User: The target is an NADPH-dependent FMN reductase-like domain-containing protein from Bacillota.

Target sequence: MIKSMGTLFVFWTGSNFQENGESRMKIGIIVFSKTNNTFSVAKRLRDALADKGLEVEIEQVIPEDDAPGVKPPIVFTNKPDVSPYDVVIFASPVWAFSLAGVMAEYLEQISSLQGKRVFSFVTKQLASKITGGNKANRQIKSAVAVKDGTVEKSFIVSWKNKKREQEIEGLIAEILKAV

Starting minibinder: MSEEEEEVEKQEKEVDEYLDEVAKNPEDEEELDENLLALYNLLKKYGVDIAGQAKDLAKFIADFIIIKHPELRGKRKELIQHILNKIIEWEKEQ

Structure prediction before any mutation:
């Protein structure tokens, strides 16, 4: 085998390193996903962040019952704790023209987002601007503000959009640039 | 807020109002179908590609109804199929 000369791409915009217990920036992607669409985007984002050397985890919000119409309080079989993360990315599908109720209830149960950088993205099947993507992101922004956080950027991925791949690549690029 | 963002938000509020009417008495099929037609026409007016997304639209509407009427959870498939059938019927009449 002929030796290959790899190209080293180093993108350094600032980072926290943790060695021997020293502080470093930690990123949590907090995702609710029923049909794998939202989770698949979260995995691609995790991989891109990890490829840049960032410490990132995906944590899934898992309710006991994820059917539409479950009344609060929603019981979670897995309820991610955001406290370890400096950067939190909330990810959810759009259901029924708004933010999925599972994610809305999860956000309500967070105690504080003070001092954290927050991003969000939502996925939806319908491609129109009036079919719930903007509303869902406004719901996340409002819930985060109640918890003393601020959403820096929000994104929509429409599964029926012919440019879906570009939407995903765009959100990944924007988040990589911001962190 | 830009003028475009204000218009989108205004249209979203109108869609929400029509959805509320759809969900008002969903077990009254005649009333349901009248309100579904009104919503269908509103979405067409605002440029939603209904023909290419009919099943997903039917799911969104059905799940909106179920959120308002949780007792209908067990009839989700039937409700989706009913709404889809009406959308297909109206698309053929175009």
């Amino acid at each position: 085998m002929i030796k290959s000369m790899g190209t080293l791409f180093v993108f350094w915009t600032g980072s926290n390193f943790q060695e021997n217990g020293e502080s470093r920036m930690k990123i949590g992607i907090i995702v609710f996903s029923k049909t794998n669409n939202t989770f698949s985007v979260a995995k691609r984002l995790r991989d891109a962040l990890a490829d840049k050397g960032l410490e990132v985890e995906i944590e899934q919000v898992i309710p006991e019952d994820d059917a539409p119409g479950v009344k609060p309080p929603i019981v979670f079989t897995n309820k991610p704790d955001v406290s370890p993360y400096d950067v939190v990315i909330f990810a959810s599908p759009v259901w029924a023209f708004s933010l999925a109720g599972v994610m809305a209830e999860y956000l309500e149960q967070i105690s504080s987002l003070q001092g954290k950088r927050v991003f969000s993205f939502v996925t939806k099947q319908l491609a129109s601007k009036i079919t719930g993507g903007n509303k869902a992101n406004r719901q996340i922004k409002s819930a985060v503000a109640v918890k003393d956080g601020t959403v820096e950027k929000s994104f929509i991925v429409s599964w029926k959009n012919k440019k879906r791949e570009q939407e995903i690549e765009g959100l990944i690029a924007e988040i990589l640039k911001a962190v | 807020m830009s003028e475009e963002e204000e218009e989108v938000e205004k249209q979203e509020k109108e869609v929400d109002e029509y959805l509320d009417e759809v969900a008002k008495n969903p077990e009254d099929e005649e009333e349901l179908d009248e309100n579904l037609l009104a919503l269908y026409n509103l979405l067409k007016k605002y440029g939603v590609d209904i023909a290419g997304q009919a099943k997903d639209l039917a799911k969104f509407i059905a799940d909106f109804i179920i959120i308002k009427h949780p007792e209908l959870r067990g009839k989700r498939k039937e409700l989706i199929q009913h709404i889809l059938n009406k959308i297909i019927e109206w698309e053929k009449e175009q």

All structures and effects on binding here are computed, not measured.

The first trial is Q53E. Binder Gln53 rests against target Leu126 and Lys160 and hydrogen-bonds to the Ala127 backbone. How does the mutation affect the favourability of binding?

Expert: It is predicted to go up, so this becomes the reference, the design that later mutations build on. Glu53 keeps Leu126 and Ala127 but leaves Lys160. Binder Phe60 now meets target Ala96, and binder Arg73 bonds to the backbone of target Pro68. These gains may contribute, though no new salt bridge explains the result.

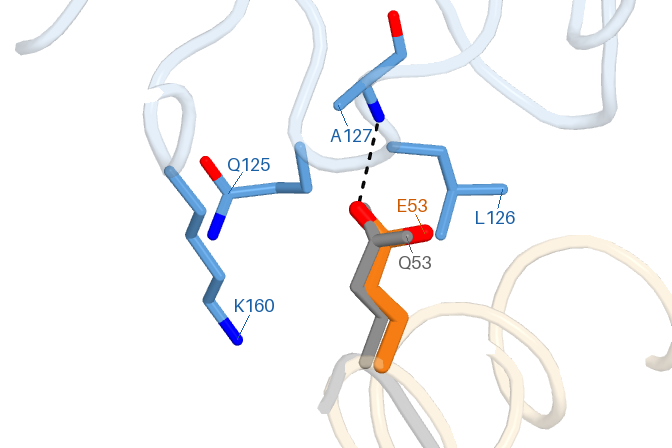
Q53E near target Leu126, Ala127 and Lys160, with the old side chain gray, the new one orange and target residues blue. Here and below, any dashes link polar atoms that lie close in one sampled model; a bond that most other predictions lack is treated as absent in the text.

User: Binder Glu9 has no steady target contact. Would the E9D variant lose grip?

Expert: No, its predicted grip stays about the same, and the reference stands. Asp9 forms a salt bridge with target Arg138, but the binder's third helix loses some packing, which may offset it.

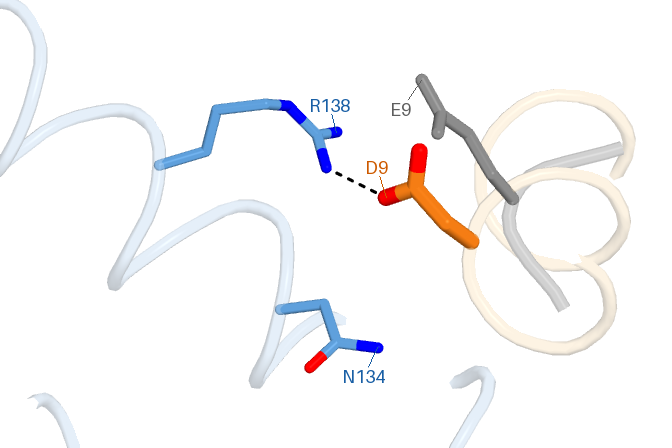
E9D beside target Asn134 and Arg138.

User: Binder Glu12 touches target Ile130, hydrogen-bonds to Asn134 and forms a salt bridge with Arg138. Does binding survive E12Q intact?

Expert: No, predicted binding weakens greatly. Gln12 lies against target Ile130 and Lys135, without the hydrogen bond or salt bridge. Glutamine is similar in size, so the missing charge is the likely cause, even though binder Glu9 picks up Arg138.

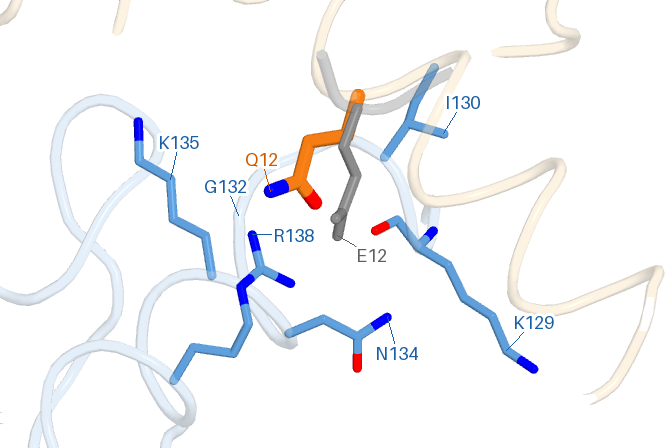
E12Q among target Ile130, Asn134, Lys135 and Arg138.

User: Binder Phe60 sits against target Val94, Ala96, Phe97 and Leu126. Tell me what F60E does to affinity.

Expert: It raises predicted affinity, and F60E joins Q53E in the reference. Glu60 gives up Val94, keeps Phe97 and Leu126, and hydrogen-bonds to the Ala96 backbone. With backbone exposed among these hydrophobic side chains, the spot may suit a polar residue better than a bulky ring.

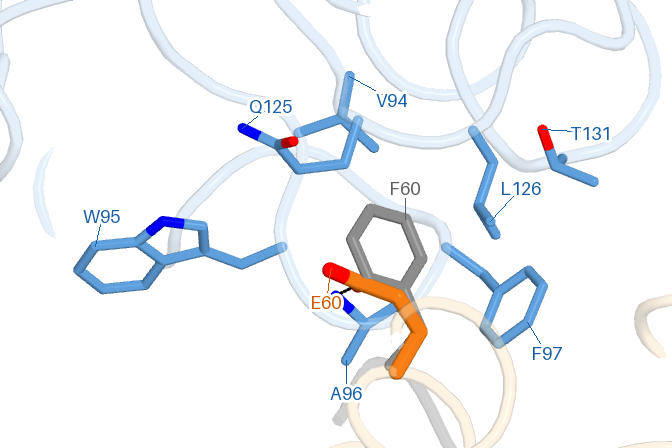
F60E with target Val94, Ala96, Phe97 and Leu126.

User: Binder Ile61 contacts target Phe97. How does I61L affect the favourability of binding?

Expert: It is essentially unaffected in the prediction, so Ile61 stays. Leu61 meets the same ring, suggesting that either hydrophobic shape serves.

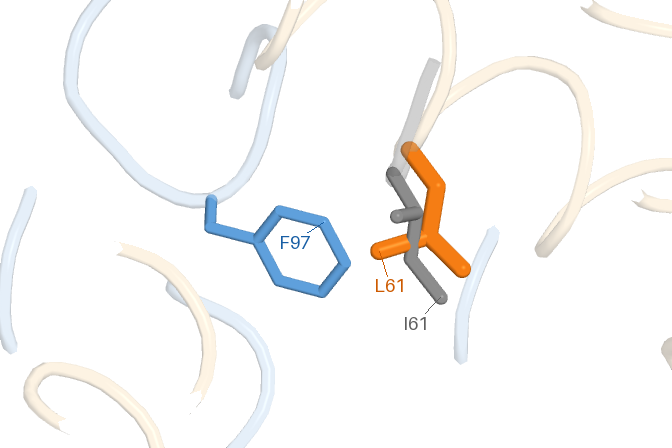
I61L next to target Phe97.

User: In the current reference, binder Glu9 only grazes target Arg138. Would E9Y loosen the grip?

Expert: No, the grip is expected to tighten, and E9Y enters the reference. Tyr9 lies against Arg138, and binder Glu12 regains a hydrogen bond to target Asn134. An aromatic ring can pair well with arginine's flat, charged end, perhaps offering packing that the acidic residues did not.

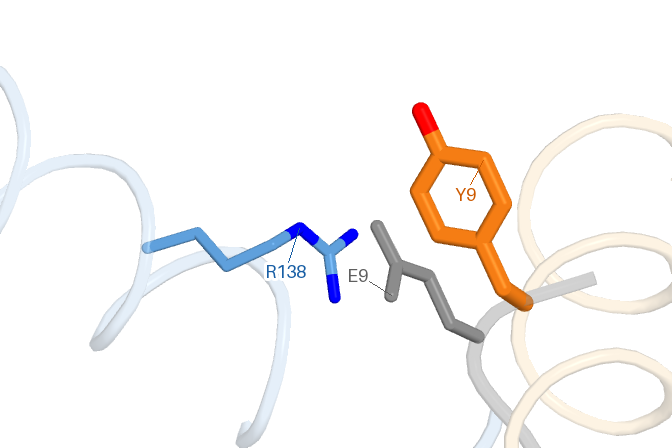
E9Y next to target Arg138.

User: Binder Asp16 forms a salt bridge with target Lys135. Does binding survive D16F intact?

Expert: No, modelled binding weakens. Phe16 touches target Phe97 and Lys135, while binder Glu12 trades its bond to target Asn134 for one to the Lys135 backbone. The added packing apparently cannot replace a polar interaction.

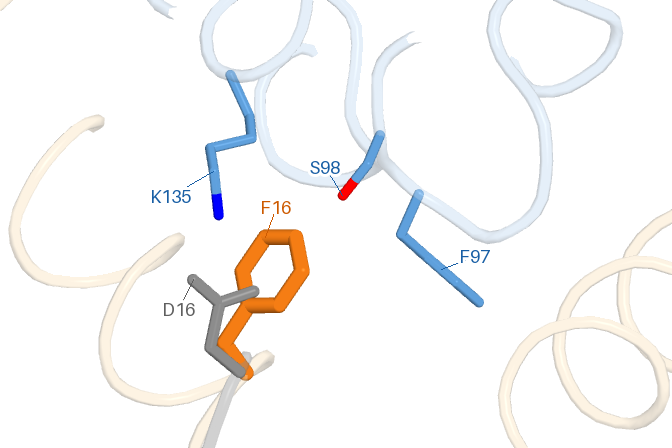
D16F near target Phe97 and Lys135.

User: Binder Glu53 touches target Leu126 and bonds to the Ala127 backbone. What does E53M do to affinity?

Expert: It lowers computed affinity. Met53 contacts target Leu126 and Lys160 but loses the backbone bond that both glutamine and glutamate make. That probably matters, though some contacts elsewhere also disappear.

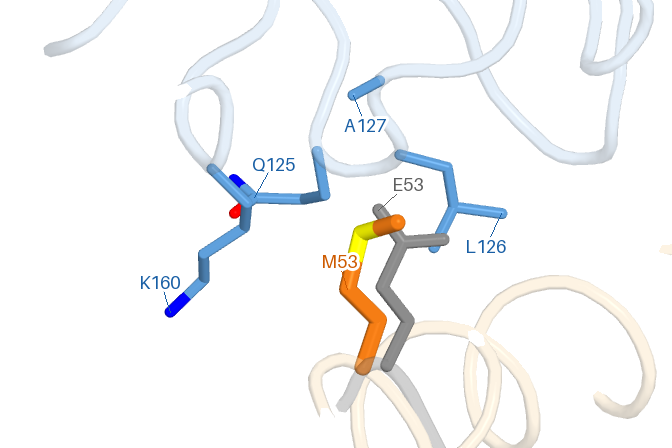
E53M with target Leu126, Ala127 and Lys160.

User: E12M replaces the binder glutamate that engages target Ile130, Asn134 and Arg138. How is the favourability of binding affected?

Expert: It is predicted to fall sharply. The binder shifts on the target, and Met12 meets target Leu126 instead. Even the salt bridge from binder Arg73 to target Asp65 is lost, suggesting that Glu12 helps position the whole binder.

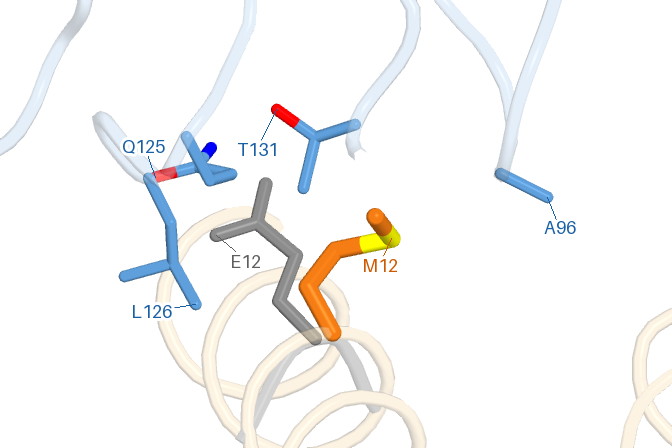
E12M, with the old binder laid onto the new pose, near target Ala96, Gln125, Leu126 and Thr131.

User: Binder Ile67 lightly brushes target Pro68, Gly69 and Ala96. Would the I67V variant lose grip?

Expert: No, its modelled grip is about the same, and the reference keeps isoleucine. Val67 still skims Gly69 and Ala96. Such marginal contact probably leaves little to lose by shortening the side chain.

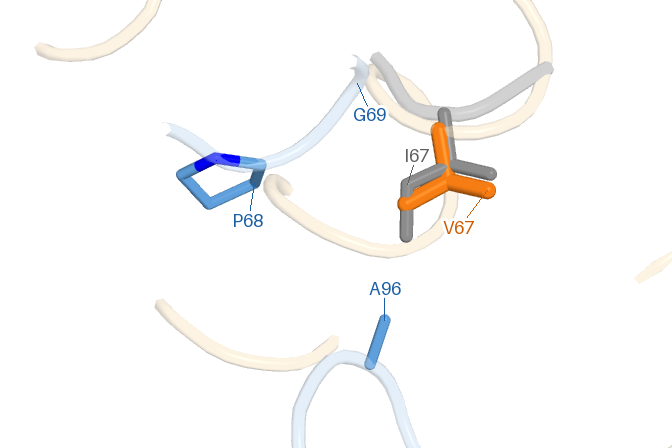
I67V beside target Pro68, Gly69 and Ala96.

User: Binder Glu60 bonds to the backbone of target Ala96 and touches Phe97 and Leu126. Does binding survive E60S intact?

Expert: Yes, it is predicted to be essentially intact, though Glu60 stays in the reference. Ser60 retains only Phe97, so the backbone bond appears dispensable. The earlier gain from F60E may owe more to replacing the ring with something smaller and polar.

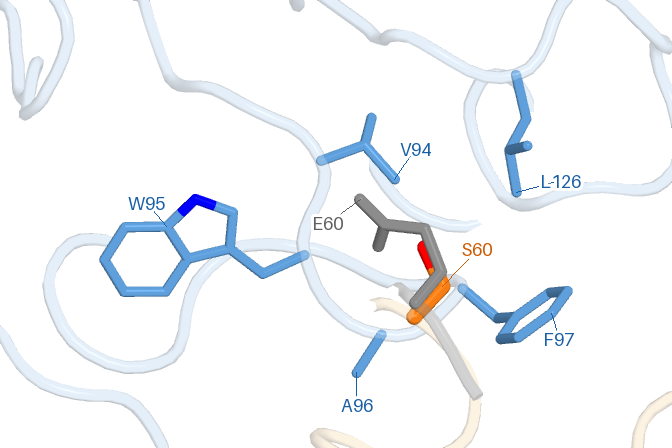
E60S with target Ala96, Phe97 and Leu126.

User: D16H replaces the binder aspartate paired with target Lys135. Tell me what it does to affinity.

Expert: It leaves predicted affinity about unchanged, and Asp16 stays. His16 contacts target Lys135 and Phe97 and hydrogen-bonds to the Phe97 backbone. That bond, which phenylalanine's ring cannot make, may compensate for the lost salt bridge.

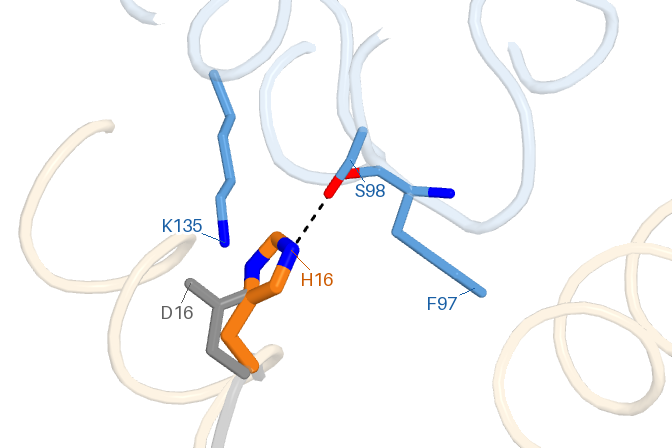
D16H near target Phe97 and Lys135.

User: E12L puts leucine where binder Glu12 meets target Ile130, Asn134 and Arg138. How does the favourability of binding change?

Expert: It drops steeply in the prediction. Leu12 rests against target Asn134 and Lys135 with no hydrogen bond or salt bridge. Glutamine, methionine and leucine all lose Arg138, which points to a need for negative charge here.

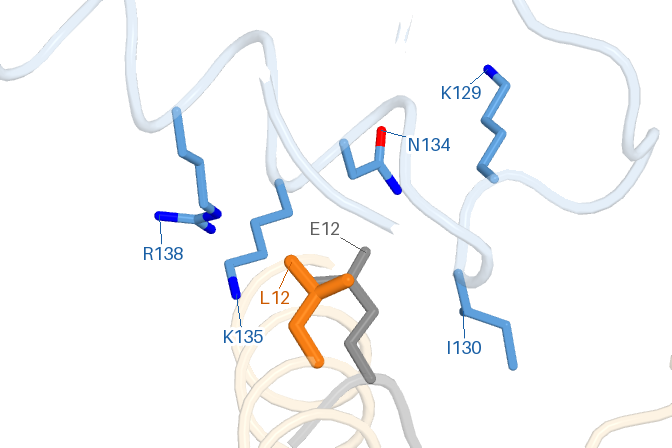
E12L among target Ile130, Asn134, Lys135 and Arg138.

User: Binder Glu29, in the second helix, makes no lasting contact with the target. Would E29P loosen the grip?

Expert: No, the expected grip is much the same, and the mutation is not kept. Pro29 also stays clear of the target. Proline often disrupts helices, but may be tolerated because it sits near the start of this one.

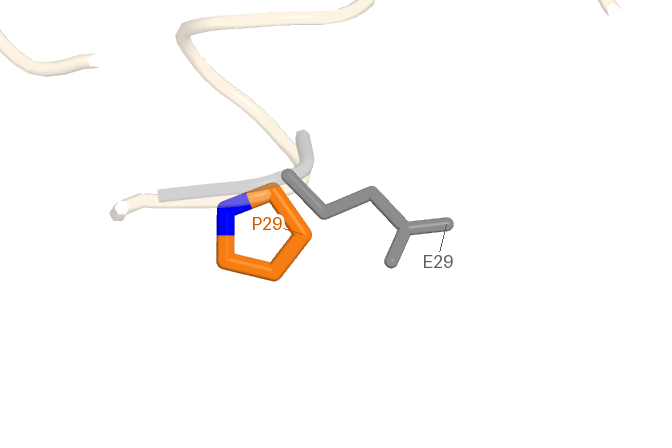
E29P, with no target residue close enough to draw.

User: Binder Leu57 nestles against target Leu126. Does binding survive L57D intact?

Expert: No, computed binding weakens greatly. Asp57 still touches Leu126 and forms a salt bridge with target Lys160, but binder Asp56 loses its own bridge to that lysine, and binder Glu53 loses target Leu126 and Ala127. The new charge seems to compete with its neighbours while spoiling a hydrophobic contact.

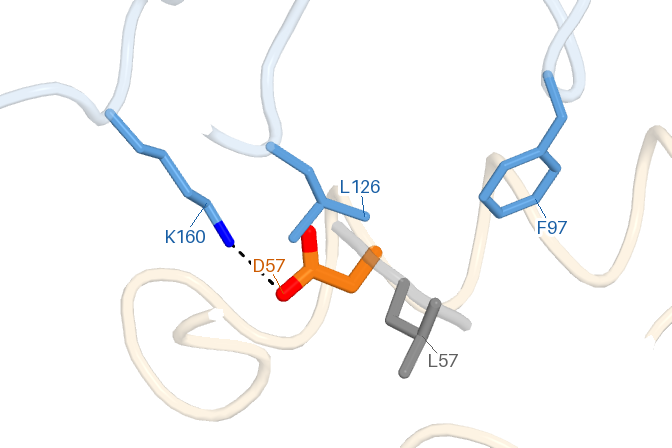
L57D with target Phe97, Leu126 and Lys160.

User: D16I changes the binder's salt-bridge partner for target Lys135 to isoleucine. What does that do to affinity?

Expert: It lowers predicted affinity by a large margin. Ile16 touches Lys135 without pairing with its charge, and binder Glu12 loses its bond to target Asn134. Isoleucine offers neither histidine's hydrogen bond nor phenylalanine's contact with target Phe97, which may explain the size of the drop.

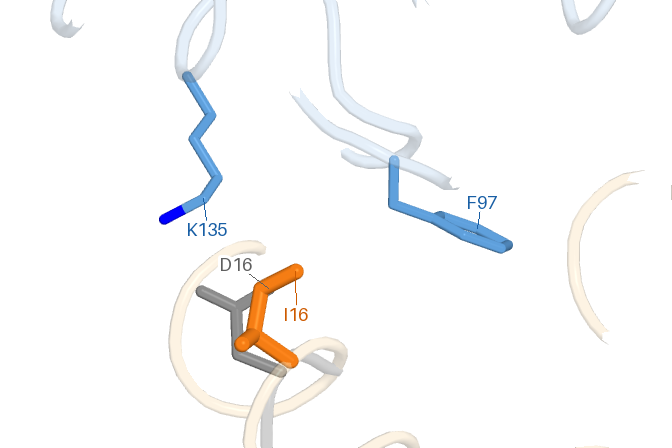
D16I near target Phe97 and Lys135.

User: How does D16P, replacing that same partner of target Lys135, affect the favourability of binding?

Expert: It is predicted to go down. Pro16 hardly reaches Lys135, so the unreplaced salt bridge is again the likely cost. The contacts do not explain why proline fares less badly than isoleucine.

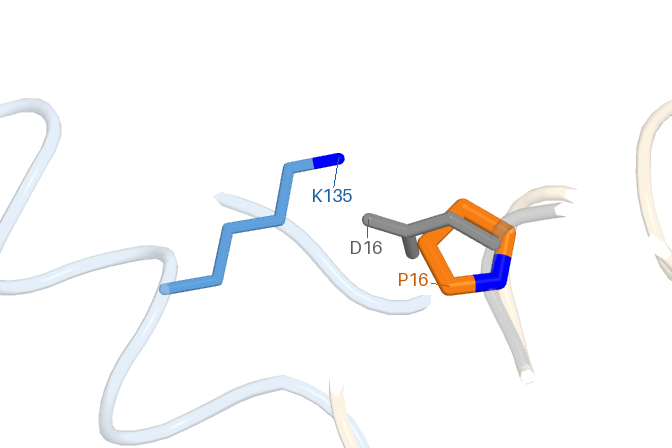
D16P beside target Lys135.

User: Binder Glu53 lies against target Leu126 and bonds to the Ala127 backbone. Would the E53D variant lose grip?

Expert: Yes, its modelled grip loosens. Asp53 keeps Leu126 and gains a salt bridge with target Lys160, but the Ala127 bond goes, and binder Leu57 and Glu60 lose contact with Leu126. Aspartate has the same charge with a shorter reach, so, as with methionine, the missing backbone bond is a plausible cause.

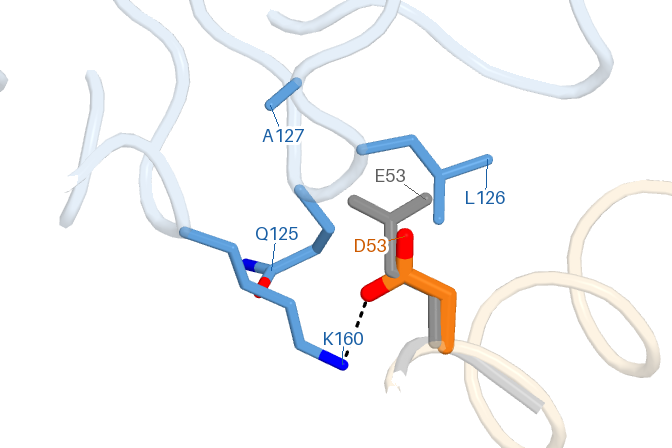
E53D with target Leu126, Ala127 and Lys160.

User: Which design comes out best overall?

Expert: The reference carrying Q53E, F60E and E9Y. It is predicted to bind far better than the starting design, and its interface is modelled with confidence.

Final sequence: MSEEEEEVYKQEKEVDEYLDEVAKNPEDEEELDENLLALYNLLKKYGVDIAGEAKDLAKEIADFIIIKHPELRGKRKELIQHILNKIIEWEKEQ

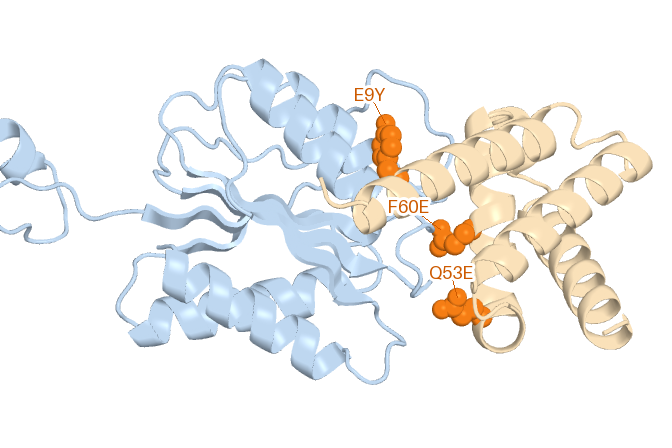
The whole final complex, with the target pale blue, the binder pale orange and the side chains changed by E9Y, Q53E and F60E as orange spheres.

User: What does this target want from a binder?

Expert: The predictions favour polar anchors around a hydrophobic centre. On the binder's first helix, they favour Glu12 for target Arg138 and Asn134, with Tyr9 against the same arginine. Position 16 does best with a side chain that makes a polar bond: aspartate to target Lys135, or histidine to the Phe97 backbone.

On the third helix, binder position 53 favours a side chain able to reach and hydrogen-bond to the backbone of target Ala127, with glutamate the best of those tried. Binder Leu57 covers target Leu126, position 60 prefers glutamate or serine to phenylalanine, and position 61 accepts isoleucine or leucine against target Phe97.

Other modelled contacts are untested by mutation. Binder Val15, Tyr46 and Val48 surround target Ile130, binder Leu19 meets target Phe97, and binder Asp56 and Arg73 pair with target Lys160 and Asp65, respectively.

In the binder, the predictions argue against removing the charge at 12, placing nonpolar residues at 16, giving up the backbone bond at 53, or putting an acid at 57. They also give little reason to add a salt bridge when it costs contacts already in place.